# A nanobody against a Bifidobacterium ABC transporter

## The starting design

The starting design was a 125-residue nanobody (VHH) directed at a Bifidobacterium ABC transporter, possibly just one domain of it. Binding was never measured; all structures and outcomes here are computed predictions.

Target sequence: MISKIALISERSMRDLVYADDGSGESNIDFLFNMQTPEGRPWPHELTVHVEIRPEKAPNDSEPVFSADVCYAVAFSGEKVSDKLTPEMLADLWPYVRPELVVQLRRYDLSSAILPLSIGFEAGGHR

Starting nanobody: QVQLVETGGGLVQAGGSLRLSCAASGRTLGNFIVAWFRQAPGTEREFVALIRQSGRTYYADSVKGRFVISRDNDKNMAYLQMNSLKSEDTAIYYCGAGLGFSGGNRASPSDVYYWGQGTQVTVSS

Folding the sequences together gives this model.
Amino acid sequence: MISKIALISERSMRDLVYADDGSGESNIDFLFNMQTPEGRPWPHELTVHVEIRPEKAPNDSEPVFSADVCYAVAFSGEKVSDKLTPEMLADLWPYVRPELVVQLRRYDLSSAILPLSIGFEAGGHR
Amino acid sequence: QVQLVETGGGLVQAGGSLRLSCAASGRTLGNFIVAWFRQAPGTEREFVALIRQSGRTYYADSVKGRFVISRDNDKNMAYLQMNSLKSEDTAIYYCGAGLGFSGGNRASPSDVYYWGQGTQVTVSS
Repeated sequence: MISKIALISERSMRDLVYADDGSGESNIDFLFNMQTPEGRPWPHELTVHVEIRPEKAPNDSEPVFSADVCYAVAFSGEKVSDKLTPEMLADLWPYVRPELVVQLRRYDLSSAILPLSIGFEAGGHR
Repeated sequence: QVQLVETGGGLVQAGGSLRLSCAASGRTLGNFIVAWFRQAPGTEREFVALIRQSGRTYYADSVKGRFVISRDNDKNMAYLQMNSLKSEDTAIYYCGAGLGFSGGNRASPSDVYYWGQGTQVTVSS
């Protein structure tokens, strides 16, 4: 279980894409990385990277929105992994999502694209 | 746990094509980034291609323009279409699933949470 969590850095950007025809569909990618840096007061640092692009945008295009949020995290309990697991990510997401909502609102962008939870169950659950 | 099973490997002549499939069970692939790696004898596993949750794709330079990665989340499947095959493409091909990769458009084996067992691709001249 999460015993400590604190935001330690954030960075976001909105880039205006001149080829956007206003057709409306966008998609989102998340990249999650957890490290165990030496000499830091907390055992783990989670970086969450987010990119939003129009659905029709080329693969190589710059995102219209990107953000990085970094958290210091500590876990309690037996068999805690140094590697980010799907279960740990599902527990962390409720702390991450509100910060991403704030970042999007600063640029007057809708947060509707952000999932309420991140799930990995087979059989049709989200 | 996620179980990944690769199929579609085999022997093919240079210039030919193969399509690899990666079937997932136990968990949905939808929120994973999916990647293909390959390993020739005496070498490290090397990155081939990845596909993000959104469907965006990225390739190693050695396969760009010849290989196409895709996914079908409804079927819980990922695919690697390999065209214009060369003898240097001979390897065991592994499908992997992860949550984040270095640089976002490449992967290392250490980024992979779940590996398949691999399928052999052999390209004869």

Numbering is sequential along each chain and follows no antibody scheme. The binder's CDR1 rested against the target loop around Phe120, while CDR2 lay along the target strand from Asn27 to Leu31 and reached Glu51, Arg53 and Asn59. CDR3 covered the target from Lys83 to Leu89, and its Leu99 also met target Phe32 and Phe120.

## CDR3 and the neighbouring loops

The first variant was Tyr113Phe. The tyrosine had packed along target Lys83 to Pro86 and hydrogen-bonded to the Leu84 backbone. The takeaway was that predicted binding held steady, and the start remained the running best. Phenylalanine gave up that bond and Lys83 but reached target Leu89, suggesting that the hydroxyl was dispensable.

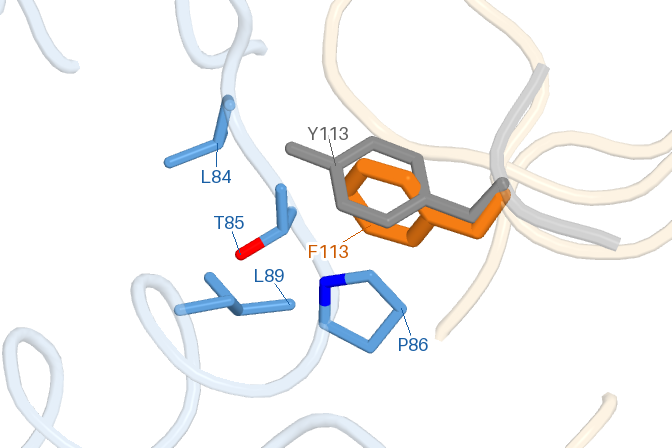
Tyr113Phe beside target Leu84, Thr85, Pro86 and Leu89, with the old binder laid onto the new pose, the old side chain gray, the new one orange and target residues blue. Here and below, any dashes link polar atoms that lie close in one sampled model; a bond that most other predictions lack is treated as absent in the text.

Thr28Asp/Ser54Arg/Gly100Val/Tyr113Trp touched all three loops. Thr28 had shared a backbone hydrogen bond with target Phe120, Ser54 had bonded to Asp29, Gly100 had grazed Leu31 and Phe32, and Tyr113 had lain along Lys83 to Pro86. After these mutations, the binder was expected to bind far more loosely, and they were dropped. The pose shifted, Asp28 left target Phe120, and Arg54 kept only its backbone bond to Asp29. New packing by Val100 and Trp113 apparently did not compensate, though no single mutation could be blamed.

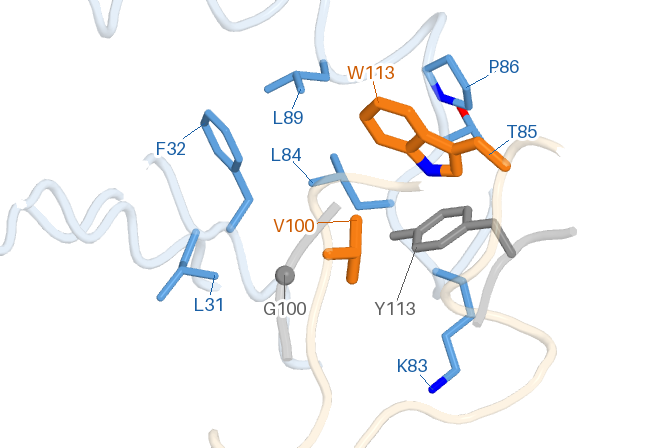
Tyr113Trp and Gly100Val with target Leu31, Phe32, Lys83 to Pro86 and Leu89.

Next came Phe32Trp/Arg56Asn/Leu99Arg/Tyr113Phe. Binder Phe32 had packed against target Pro86 and Phe120, Arg56 had bonded to the backbone near Pro58, Leu99 had sat among Phe32, Leu84, Pro86, Leu89 and Phe120, and Tyr113 had covered Lys83 to Pro86. As for this combination, the binder ended up far worse in predicted binding and was set aside. It could not be placed reliably on the target. Burying a charge in the hydrophobic site of Leu99 was a plausible cause, but was not tested alone.

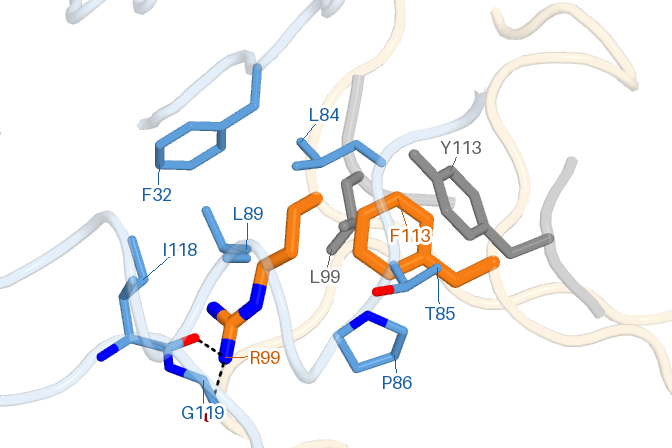
Leu99Arg and Tyr113Phe with target residues including Phe32, Leu84, Pro86 and Leu89.

Ile33Phe enlarged a side chain that had packed against target Leu31. On evaluation, this variant was predicted to bind far more weakly than the running best, so isoleucine stayed. The ring found no stable contact, and binder Thr28 lost target Phe120 and Glu121. The extra bulk probably displaced CDR1.

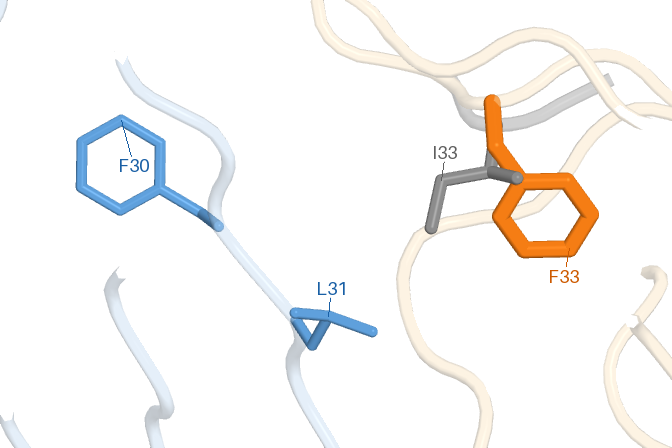
Ile33Phe near target Phe30 and Leu31.

Tyr113Asn removed the ring that had lain along target Lys83 to Pro86. The sequence containing it bound more tightly in the prediction and became the running best. Asparagine kept the bond to the target Leu84 backbone, while binder Leu99 gained Thr85 and the Ser110 backbone bonded to Lys83. A smaller side chain may have let CDR3 settle closer.

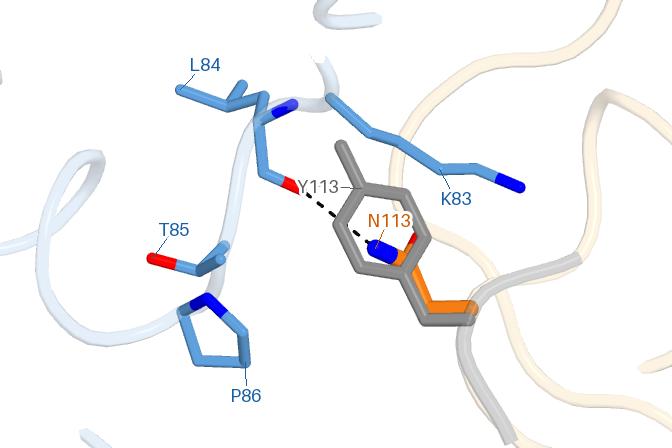
Tyr113Asn beside target Lys83, Leu84, Thr85 and Pro86.

## CDR1 and the strand beneath CDR2

Gly26Ser added a side chain where glycine had only brushed target Ala122. Its effect on predicted binding, judged against the running best, was a reduction, and it was discarded. Serine merely skimmed target Glu121, binder Arg27 lost Glu87 and Phe120, and binder Ile33 lost Leu31. The loop may have needed a backbone shape that glycine adopts most easily.

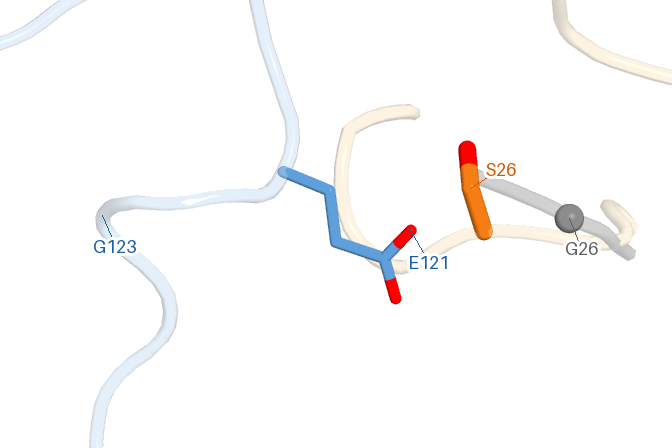
Gly26Ser near target Glu121 and Gly123.

Arg52Phe replaced an arginine that had formed salt bridges with target Asp29 and Glu51, close to the like-charged Arg53. Here the takeaway was steady predicted binding, and the running best stood. Phenylalanine packed against target Asp29 and Leu31. Binder Arg56 left its backbone partners and took over the salt bridges, which probably offset the loss.

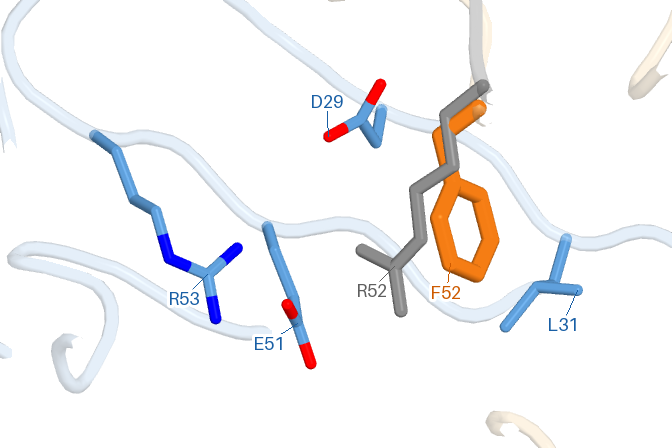
Arg52Phe with target Asp29, Leu31, Glu51 and Arg53.

Gly26Phe returned to the glycine beside target Ala122. After this mutation, the binder was predicted to bind more loosely, so glycine stayed. The ring packed against target Phe120, but binder Arg27 and Asn31 lost that residue, and the Arg27 salt bridge broke. With both a small polar and a large aromatic replacement faring worse, the glycine backbone seemed to be what mattered.

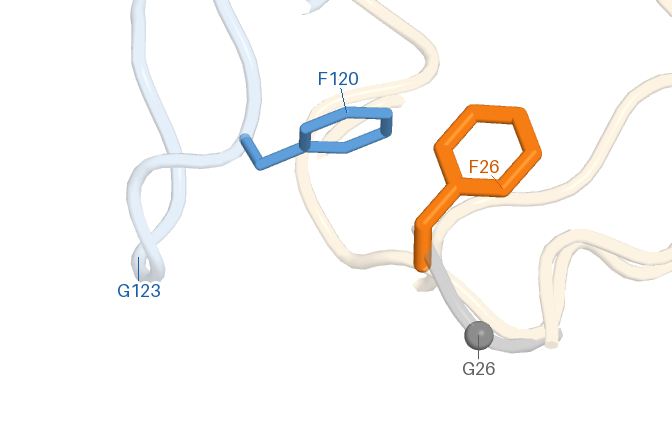
Gly26Phe near target Phe120 and Gly123.

The next variant combined Asn31Tyr/Arg52Phe/Tyr58Asn/Gly98Leu. Asn31 had touched target Ile118 and Phe120 and bonded to the Gly119 backbone, Arg52 had paired with Asp29 and Glu51, Tyr58 had bonded to the Asn59 backbone, and Gly98 had made no lasting contact. The binder ended up binding better in the model, and all four mutations joined Tyr113Asn in the running best.

Tyr31 packed against target Phe30, Pro115, Ile118 and Phe120, a hydrophobic patch suited to a ring. Binder Phe52 and Phe101 met target Leu31, while Asn58 and Leu98 had no stable partner. Tyr31 was an attractive explanation, but only Arg52Phe had been tried alone, so the gain belonged to the set.

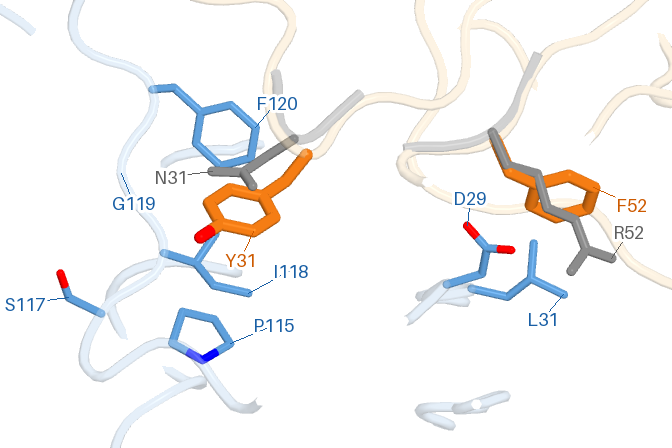
Asn31Tyr and Arg52Phe with target residues including Asp29, Leu31, Pro115, Ile118 and Phe120.

Tyr31Pro/Phe32Tyr/Gly100Ser/Phe101Trp followed. Tyr31 had covered that patch, and binder Phe32 had packed against target Pro86 and Phe120. Gly100 had shared a backbone bond with target Phe32, and Phe101 had contacted Leu31 and Asn33. Once evaluated, this binder was predicted to bind far more weakly than the running best and was abandoned. Pro31 and Tyr32 retained only target Phe120, and Ser100 lost its backbone bond. Although Trp101 gained contacts, Leu99 stopped packing against target Phe32 and Leu84, suggesting that together the mutations loosened the hydrophobic centre.

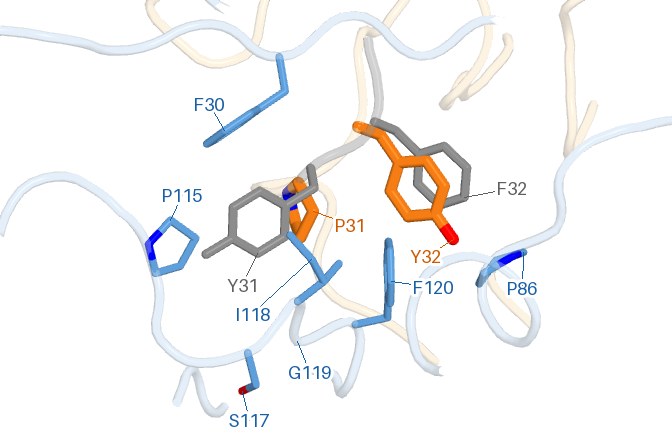
Tyr31Pro and Phe32Tyr with target residues including Phe30, Pro86, Pro115, Ile118 and Phe120.

Arg27Ser shortened a residue that had packed against target Pro86 and Phe120 and formed a salt bridge with Glu87. The sequence containing it bound with about the same predicted tightness and was not carried forward. Serine bonded to the target Phe120 backbone instead. The salt bridge thus seemed optional, and its loss alone was unlikely to explain the Gly26 results.

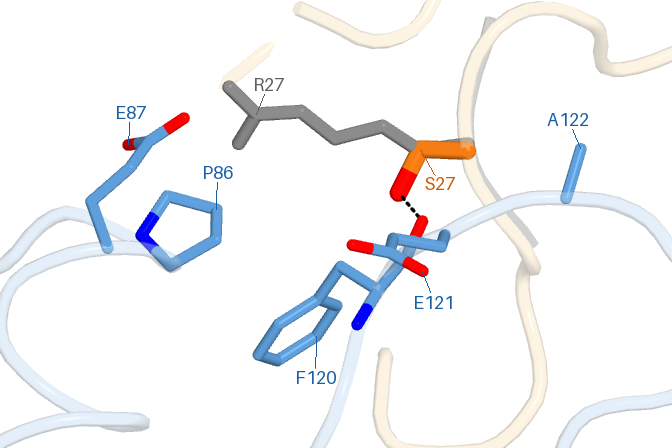
Arg27Ser with target Pro86, Glu87 and Phe120 to Ala122.

Phe52Gln removed the ring lying against target Asp29 and Leu31. Its effect on computed binding was neutral, and phenylalanine stayed. Glutamine kept only Asp29. Since charged, aromatic and polar residues had fared similarly here, side-chain chemistry appeared to matter little.

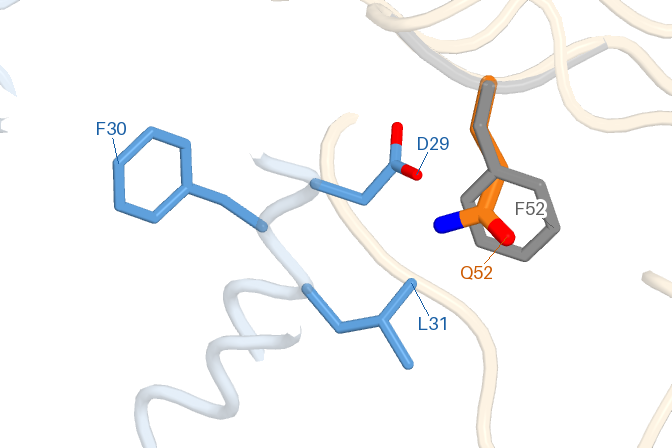
Phe52Gln beside target Asp29, Phe30 and Leu31.

Ser54Gly deleted a side chain that had touched target Asn27 and bonded to Asp29. Predicted binding held steady, leaving the running best unchanged. The glycine backbone bonded to target Asn27, Ile28 and Asp29, probably making up for the missing hydroxyl.

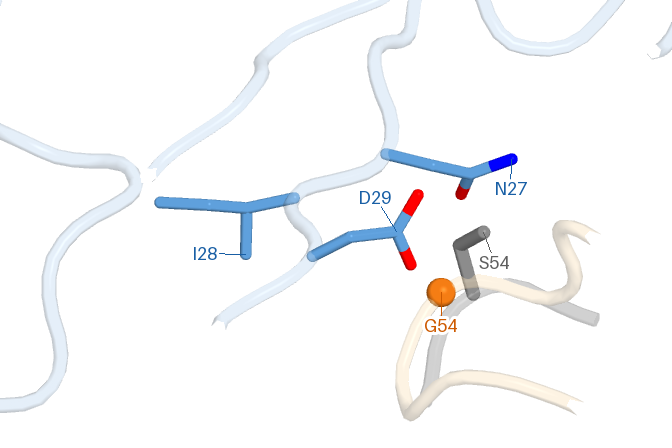
Ser54Gly beside target Asn27, Ile28 and Asp29.

## Where CDR3 and CDR1 meet the target

Ser110Gly altered a residue that had bonded to target Lys83 through its backbone. After this mutation, the binder was expected to bind as before, and serine was kept. The bond survived, as would be expected of a contact that needs no side chain.

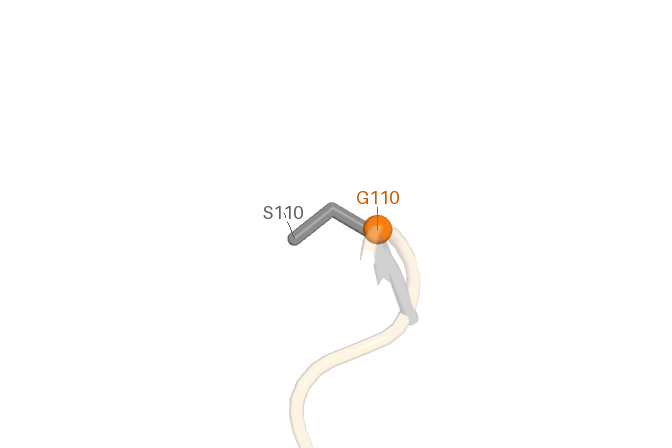
Ser110Gly, with no target residue close enough to be drawn.

Tyr31Asn/Phe32Tyr/Phe101Pro/Gly103Ser spanned both loops. Tyr31 had covered the patch around target Ile118, binder Phe32 had met Pro86 and Phe120, Phe101 had touched Leu31 and bonded to Asn33, and Gly103 had had no regular partner. As for this set, predicted binding ended up worse, and it was dropped. Asn31 kept only target Ile118, Tyr32 only Pro86 and Pro101 only Leu31, while Ser103 remained unengaged. Binder Thr28 and Gly100 also lost their backbone bonds. Reduced cover of target Phe120 and proline's missing amide hydrogen may both have contributed.

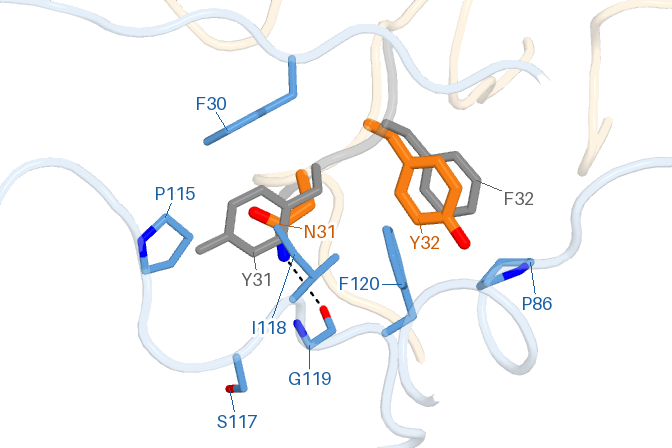
Tyr31Asn and Phe32Tyr with target residues including Phe30, Pro86, Ile118 and Phe120.

Asn113Thr replaced the asparagine bonded to the target Leu84 backbone. On evaluation, this binder was predicted to bind about as strongly as the running best, which stood. Threonine lost the bond and only grazed target Lys83, Leu84 and Pro86. The earlier gain at this position therefore probably owed more to shedding bulk than to hydrogen bonding.

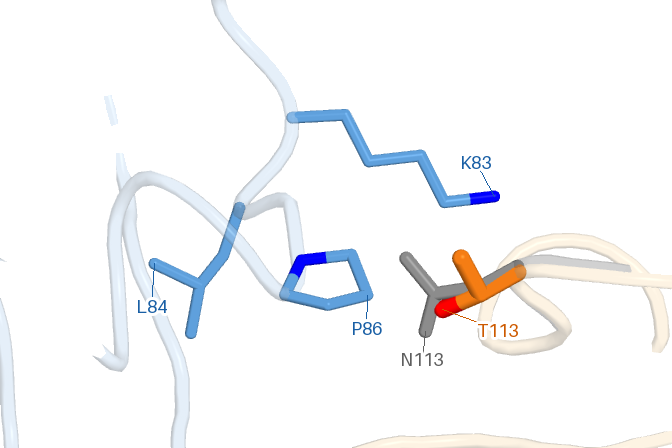
Asn113Thr beside target Lys83, Leu84 and Pro86.

## What this target wants

The best design overall carried Asn31Tyr/Arg52Phe/Tyr58Asn/Gly98Leu/Tyr113Asn. It was predicted to bind far better than the start, with a confidently modelled interface.

Final nanobody: QVQLVETGGGLVQAGGSLRLSCAASGRTLGYFIVAWFRQAPGTEREFVALIFQSGRTNYADSVKGRFVISRDNDKNMAYLQMNSLKSEDTAIYYCGALLGFSGGNRASPSDVNYWGQGTQVTVSS

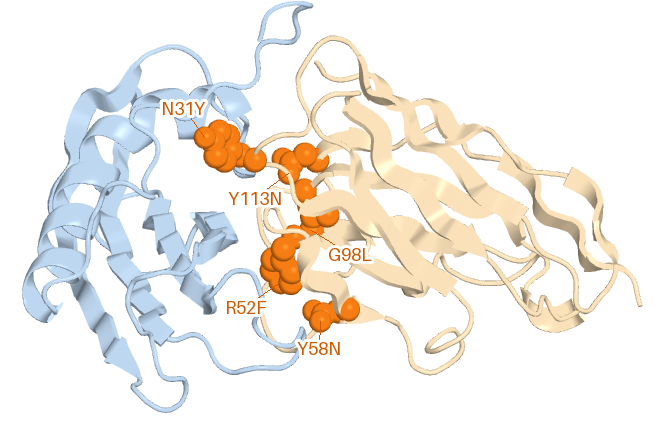
The whole final complex, with the target pale blue, the binder pale orange and side chains that differ from the start as orange spheres.

The predictions favored a hydrophobic centre, with binder Leu99 among target Phe32, Leu84, Pro86, Leu89 and Phe120, flanked by aromatic residues at binder positions 31, 32 and 101. Those preferences rested on contacts and combined mutations. Single mutations supported glycine at 26, isoleucine over phenylalanine at 33, and a small polar residue at 113.

Backbone hydrogen bonds held the surrounding loops, tying binder Thr28 to target Phe120, CDR2 to Asp29 and Phe30, and CDR3 to Phe32, Asn33 and Lys83. Binder Arg56 supplied a positive charge for target Asp29 and Glu51, while positions 27, 52, 54 and 110 tolerated the single substitutions tried.

The predictions argued against a side chain at binder position 26 and extra bulk at 33. More tentatively, they disfavored a charge at 99, proline at 31 or 101, and combinations that pulled CDR1 away from target Phe120.